User: Which surface of the target, a DUF3303 domain-containing protein, does this nanobody cover?

Target: MPLFMVIEHYVHGARVVYERFAAQGRMLPDGVSFIDSWIVDEPEPRTCYQLMRAPDREALDLWISRWSDVMDVECFPVIDSATAQSRRSPASAGDA

Starting nanobody: EVQLVESGGGLVQAGGSLRLSCVASGITVSTNALAWYRQPPGNERDWVATIMGGILFYADSVKGRFTVSRDNAKNTLYLQMNSLEPEDTATYYCWDPDRGIWGQGTLVTVSS

The two are predicted to dock like this:
């Protein structure tokens, strides 16, 4: 199942995000899962990098729509480094 | 795999107190967010309280009456419910807000 990196910008502050999370959780649609997240280390939390799994971008966009009133969201597909290396080894891509 | 097991529910008189427990496995209570929800008979689940990063969040309807705490050695979340009223009658659930995982629930009945 595809992985997506989600970058959340807390343009209205972190408090409104954390209060909604506390009361409603991540509000994940069916088939979308949360793997892990990281906040940029600064005095006020402003930017979160979040790894998610979803069947496609449409399913992830549904999730994003539940949060877009309290944050700006960037999203793009990602793969792990091993997969990236495997694809970019030209002569050995089909070999062991 | 995350599992949450609630216990401590029962019948209690109005004005009484009860402590619920949620034993977690697959996550560590001290480093993860955990929440309490309740579902009154014939109604939807209502948020009760959340602990996240050592910070406590409470629904307005329970502030001052309910207290969340945890025992990290037992990997257990608690809900201390005081000054109970018949409207507090519900099945109480422990919930992982990050993963959307629910416990099985424990029934609390408050008689008038």
């Amino acid at each position: 199942m595809p992985l997506f990196m989600v970058i959340e910008h807390y343009v209205h502050g972190a408090r409104v995000v954390y209060e909604r999370f506390a009361a409603q959780g991540r509000m994940l649609p069916d088939g979308v899962s949360f793997i892990d997240s990281w906040i940029v280390d600064e005095p006020e939390p402003r930017t979160c990098y979040q790894l998610m799994r979803a069947p496609d971008r449409e399913a992830l966009d549904l999730w994003i729509s539940r949060w877009s009133d309290v944050m700006d969201v960037e999203c793009f597909p990602v793969i792990d480094s091993a997969t990236a290396q495997s694809r970019r080894s030209p002569a050995s891509a089909g070999d062991a | 795999e995350v599992q949450l097991v609630e216990s401590g529910g029962g019948l209690v008189q109005a004005g009484g107190s009860l402590r619920l427990s949620c034993v977690a496995s697959g996550i560590t209570v001290s480093t993860n967010a955990l929440a309490w929800y309740r579902q009154p008979p014939g109604n939807e689940r209502d948020w009760v309280a959340t602990i996240m990063g050592g910070i406590l969040f409470y629904a307005d309807s329970v502030k001052g009456r309910f207290t969340v705490s945890r025992d990290n050695a037992k990997n257990t979340l608690y809900l201390q419910m005081n000054s109970l009223e018949p409207e507090d009658t519900a099945t109480y659930y422990c919930w992982d807000p990050d993963r959307g995982i629910w416990g099985q629930g424990t029934l609390v009945t408050v008689s008038s």

Model: It covers a helical stretch from target Y18 to Q24, the following loop at G25 and R26, and nearby strand residue F34. Numbering is sequential along each chain, not by an antibody scheme. All structures and outcomes here come from computed predictions, not measurements.

User: The starting nanobody is our parent sequence. Rank T50G+P97I against it. Binder T50, in CDR2, touches target A22 and hydrogen-bonds to its backbone. Binder P97, in CDR3, rests against target F21 and shares a backbone hydrogen bond with R26.

Model: The parent is predicted to bind far more strongly. The mutant has no reliable placement, so its contacts are unknown. Glycine lacks threonine's hydroxyl and isoleucine lacks proline's rigid ring; either loss could matter.

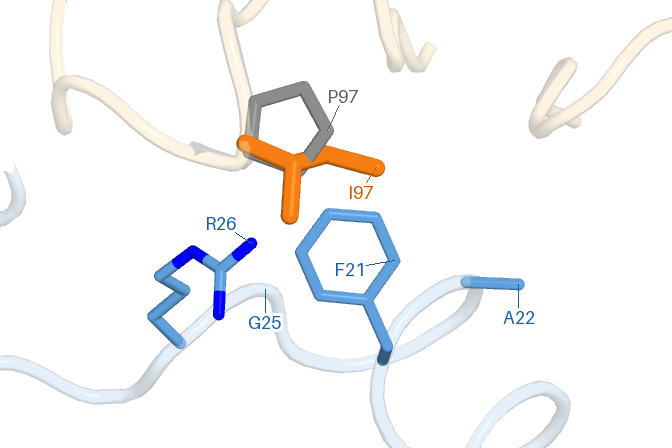
P97I overlaid on the parent's pose, with the old side chain gray, the new one orange and target F21, A22, G25 and R26 blue. The close-ups each come from a single predicted structure, whose polar contacts are dashed; the text counts only contacts that most of the models share.

User: Would T50Q+P97D, changing those same neighbors of target A22, F21 and R26, be a step backward?

Model: Yes, predicted binding worsens greatly, and no clear pose emerges. Glutamine may be too long for threonine's place, and aspartate may sit poorly against an aromatic ring.

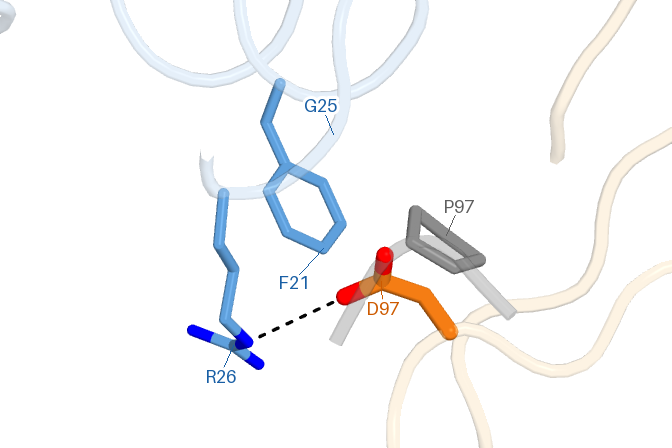
P97D with target F21, G25 and R26.

User: Binder D98, in CDR3, contacts target F21 and F34 and forms a salt bridge with R26. Does D98T tend to improve or spoil binding?

Model: It tends to spoil predicted binding. The pose becomes uncertain, but threonine's branched side chain may be unable to reach the arginine as aspartate does.

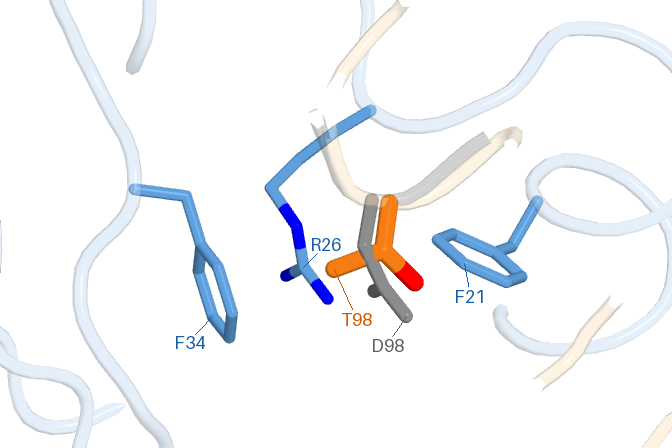
D98T with target F21, R26 and F34.

User: Does T50D, replacing the threonine bonded to target A22, tighten or loosen the modelled complex?

Model: It loosens the modelled complex greatly, leaving no dependable pose. Charged aspartate cannot donate a side-chain hydrogen bond to a backbone carbonyl, and burying it there is probably costly.

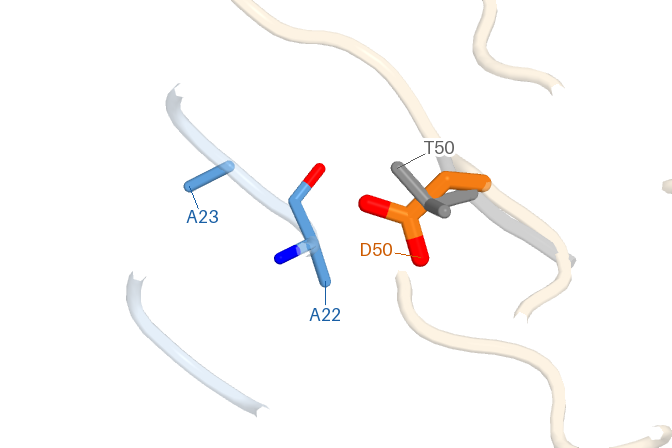
T50D overlaid on the parent's pose, beside target A22 and A23.

User: Binder M52, in CDR2, lies against target Y18 and F21, and P97 also meets that F21. Has M52I+P97V improved on the parent sequence?

Model: No, predicted binding has declined sharply, with the placement unresolved. Both new residues branch close to the backbone and might fit awkwardly, but their effects cannot be separated.

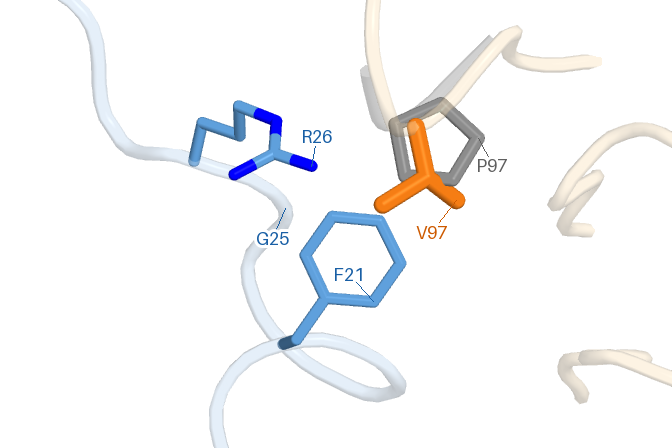
P97V overlaid on the parent's pose, beside target F21, G25 and R26.

User: Binder F57, in CDR2, touches target E19 and A22, while D98 pairs with target R26. Claim: F57L+D98G is a better binder. Agree or disagree?

Model: Disagree; it is expected to bind far worse. No trustworthy pose shows why, though leucine offers less flat surface and glycine cannot form the salt bridge.

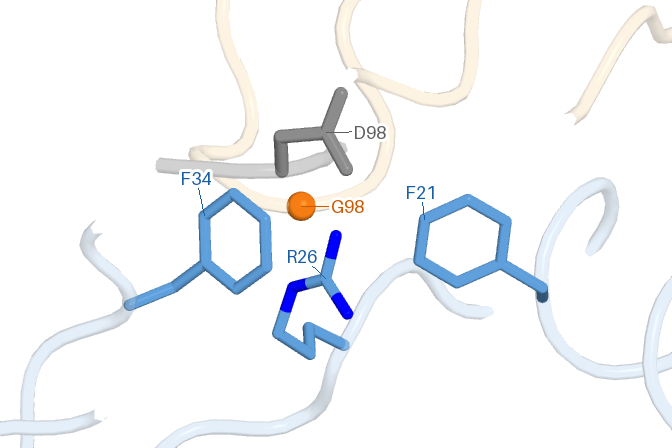
D98G with target F21, R26 and F34.

User: Rank F57M+D98Q against the parent sequence. It alters the same contacts with the target's helix and R26.

Model: The parent appears far stronger in the prediction, and the mutant's position is unsettled. Flexible methionine may replace the ring poorly, or glutamine may be too long.

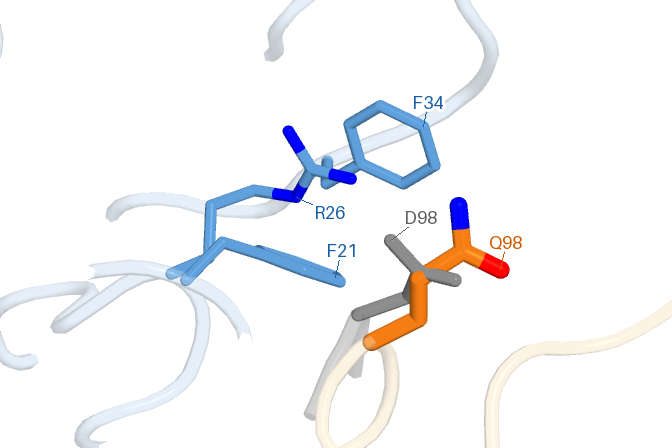
D98Q with target F21, R26 and F34.

User: Would F57N alone, removing the ring beside target E19 and A22, be a step backward?

Model: Yes, computed binding worsens greatly. The new contacts are uncertain, but small, polar asparagine probably cannot cover the helix as phenylalanine does.

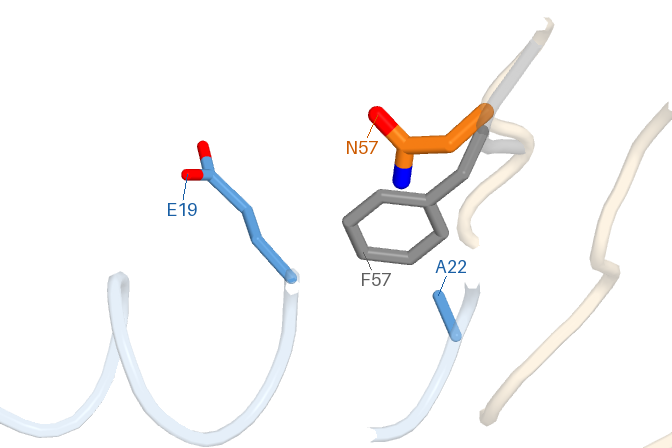
F57N overlaid on the parent's pose, beside target E19 and A22.

User: Does D98N, which removes the charge facing target R26, tend to improve or spoil binding?

Model: It seems to do neither in the prediction, so the parent sequence stays. Asparagine still touches target F21 and F34, and a hydrogen bond to R26 replaces the salt bridge. Alongside D98T, this suggests that shape and polar contact matter more than charge.

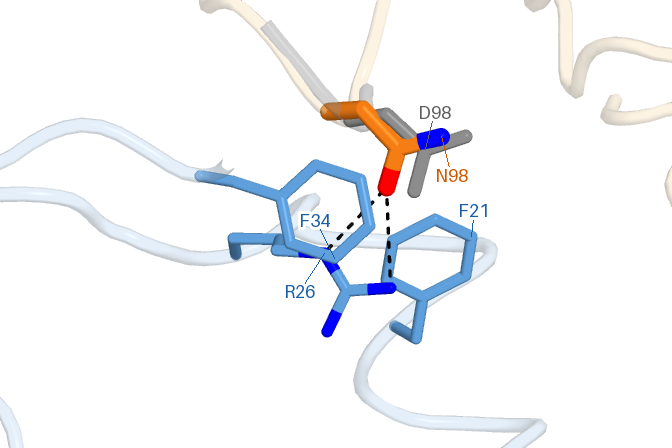
D98N with target F21, R26 and F34.

User: Binder A33, in CDR1, sits against target F21. Does A33V tighten or loosen the complex?

Model: It loosens the modelled complex, and the pose is no longer clear. Valine's extra methyl groups may crowd the target's ring.

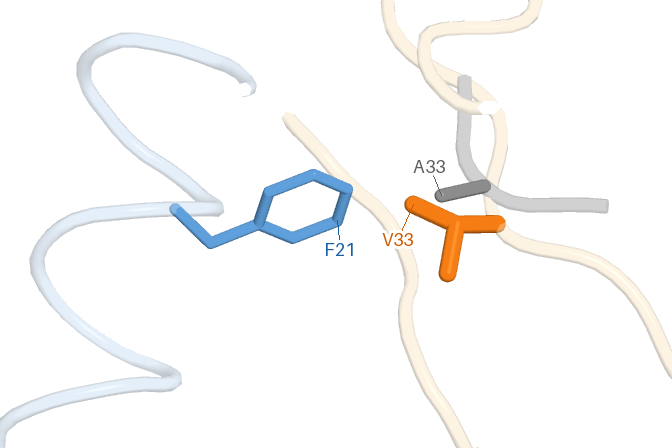
A33V with target F21.

User: Binder W95, in CDR3, leans on target Q24 and G25, and P97 meets target F21 and R26. Does W95L+P97V bind better than the parent sequence?

Model: No, predicted binding declines steeply, without a reliable pose. Losing proline might unsettle CDR3, while leucine's own effect is unknown.

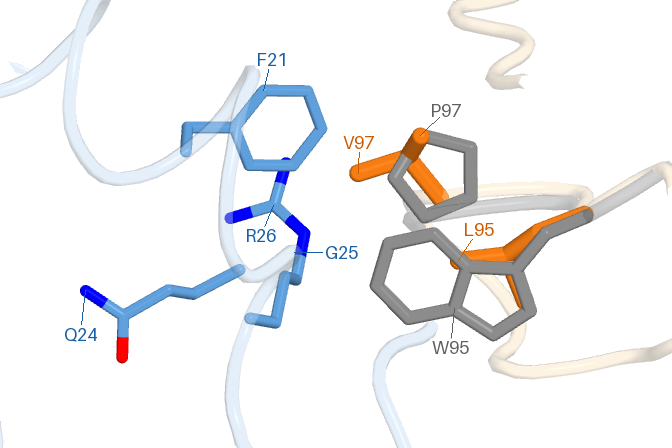
W95L+P97V overlaid on the parent's pose, beside target F21, Q24, G25 and R26.

User: Claim: F57Y+D98L, changing the ring on target E19 and A22 and the partner of target R26, makes a better binder. Agree or disagree?

Model: Disagree; it is predicted to bind far worse, and its placement is doubtful. Leucine's side chain cannot hydrogen-bond to arginine, a possible cause, though this pair isolates neither swap.

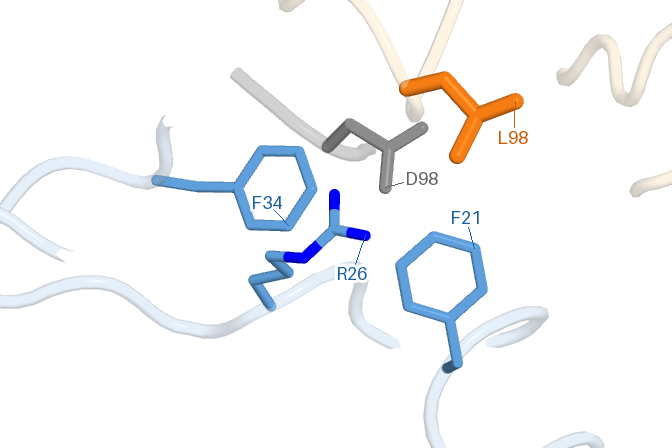
D98L with target F21, R26 and F34.

User: Rank P97V+D98T against the parent sequence. Both original residues contact target F21 and R26.

Model: The parent is far stronger by prediction, and the mutant finds no convincing pose. The drop exceeds that of D98T alone, suggesting that losing proline adds harm, perhaps by relaxing the backbone that bonds to target R26.

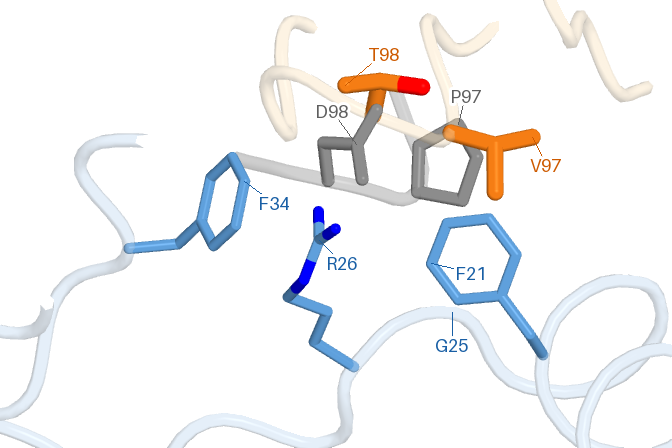
P97V+D98T with target F21, G25, R26 and F34.

User: Would M52L+W95Q be a step backward? The methionine touches target Y18 and F21, and the tryptophan target Q24 and G25.

Model: No, it is a large predicted step forward, and this mutant becomes the parent sequence. Binder L52 keeps contact with target Y18 and F21, while Q95 makes no consistent contact. Leucine may fit those rings with less flexibility, or shedding tryptophan's bulk may ease docking. The contacts do not settle which swap helps.

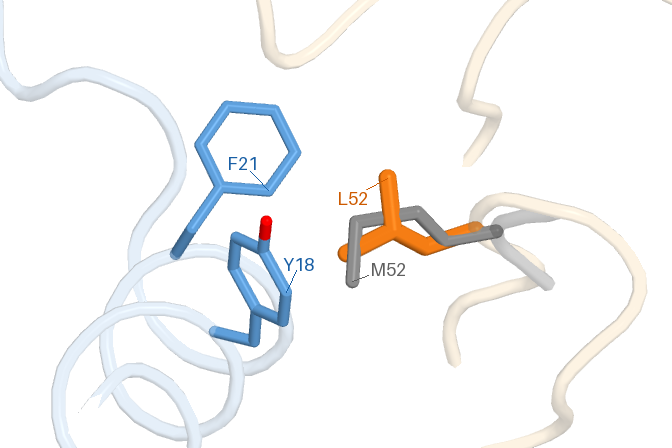
M52L with target Y18 and F21.

User: On this parent, does F57Y, at the ring against target E19 and A22, tend to improve or spoil binding?

Model: It tends to improve predicted binding and joins the parent sequence. Tyrosine keeps the ring and the same partners, so the contacts do not explain the gain. The F57Y+D98L loss now looks more likely due to D98L, although the parents differ.

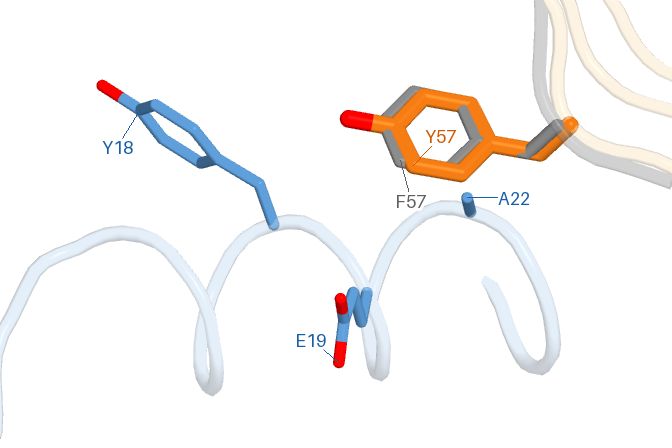
F57Y with target Y18, E19 and A22.

User: Does T50K+D98G, replacing the side chains bonded to target A22 and R26, tighten or loosen this parent's complex?

Model: It greatly loosens the modelled complex, so neither swap is kept. The pose is uncertain; lysine may be too long and charged for the site, and glycine gives up the salt bridge.

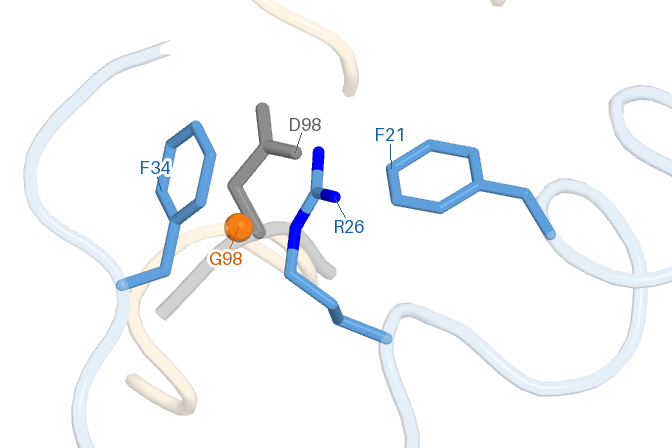
D98G overlaid on the parent's pose, beside target F21, R26 and F34.

User: Which design is best overall?

Model: M52L+F57Y+W95Q is predicted to bind far better than the start, with moderate confidence in its modelled interface.

Its sequence: EVQLVESGGGLVQAGGSLRLSCVASGITVSTNALAWYRQPPGNERDWVATILGGILYYADSVKGRFTVSRDNAKNTLYLQMNSLEPEDTATYYCQDPDRGIWGQGTLVTVSS

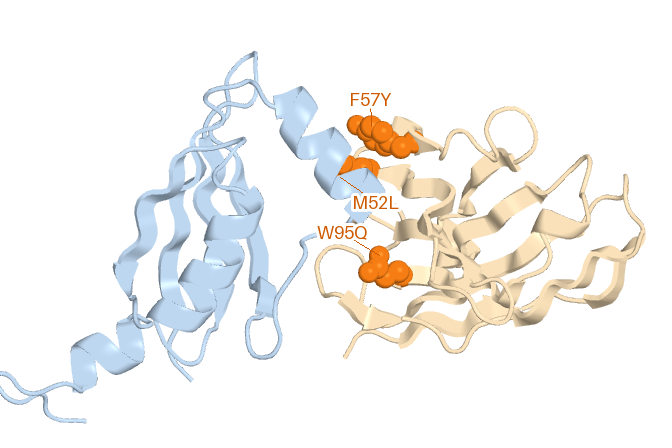
The whole final complex, with the target pale blue, the binder pale orange and side chains that differ from the start as orange spheres.

User: What does this target want from a binder?

Model: The predictions favor a close fit around target F21: small alanine at binder position 33, proline at 97, and aspartate or asparagine at 98 to engage target R26. They favor leucine at 52 together with glutamine at 95, where tryptophan's contacts appear dispensable.

Along the helix, they favor threonine at binder position 50 and an aromatic ring at 57, preferably tyrosine. Binder framework residues Y37 and W47 hydrogen-bond to the backbone of target A23 and A22 respectively, though no swap tests them.

They argue against extra bulk at 33, negative charge at 50, a small polar residue at 57 and threonine at 98. Replacing P97 also looks risky, as do the other losing swaps at 50 and 98, but that evidence comes only from paired changes.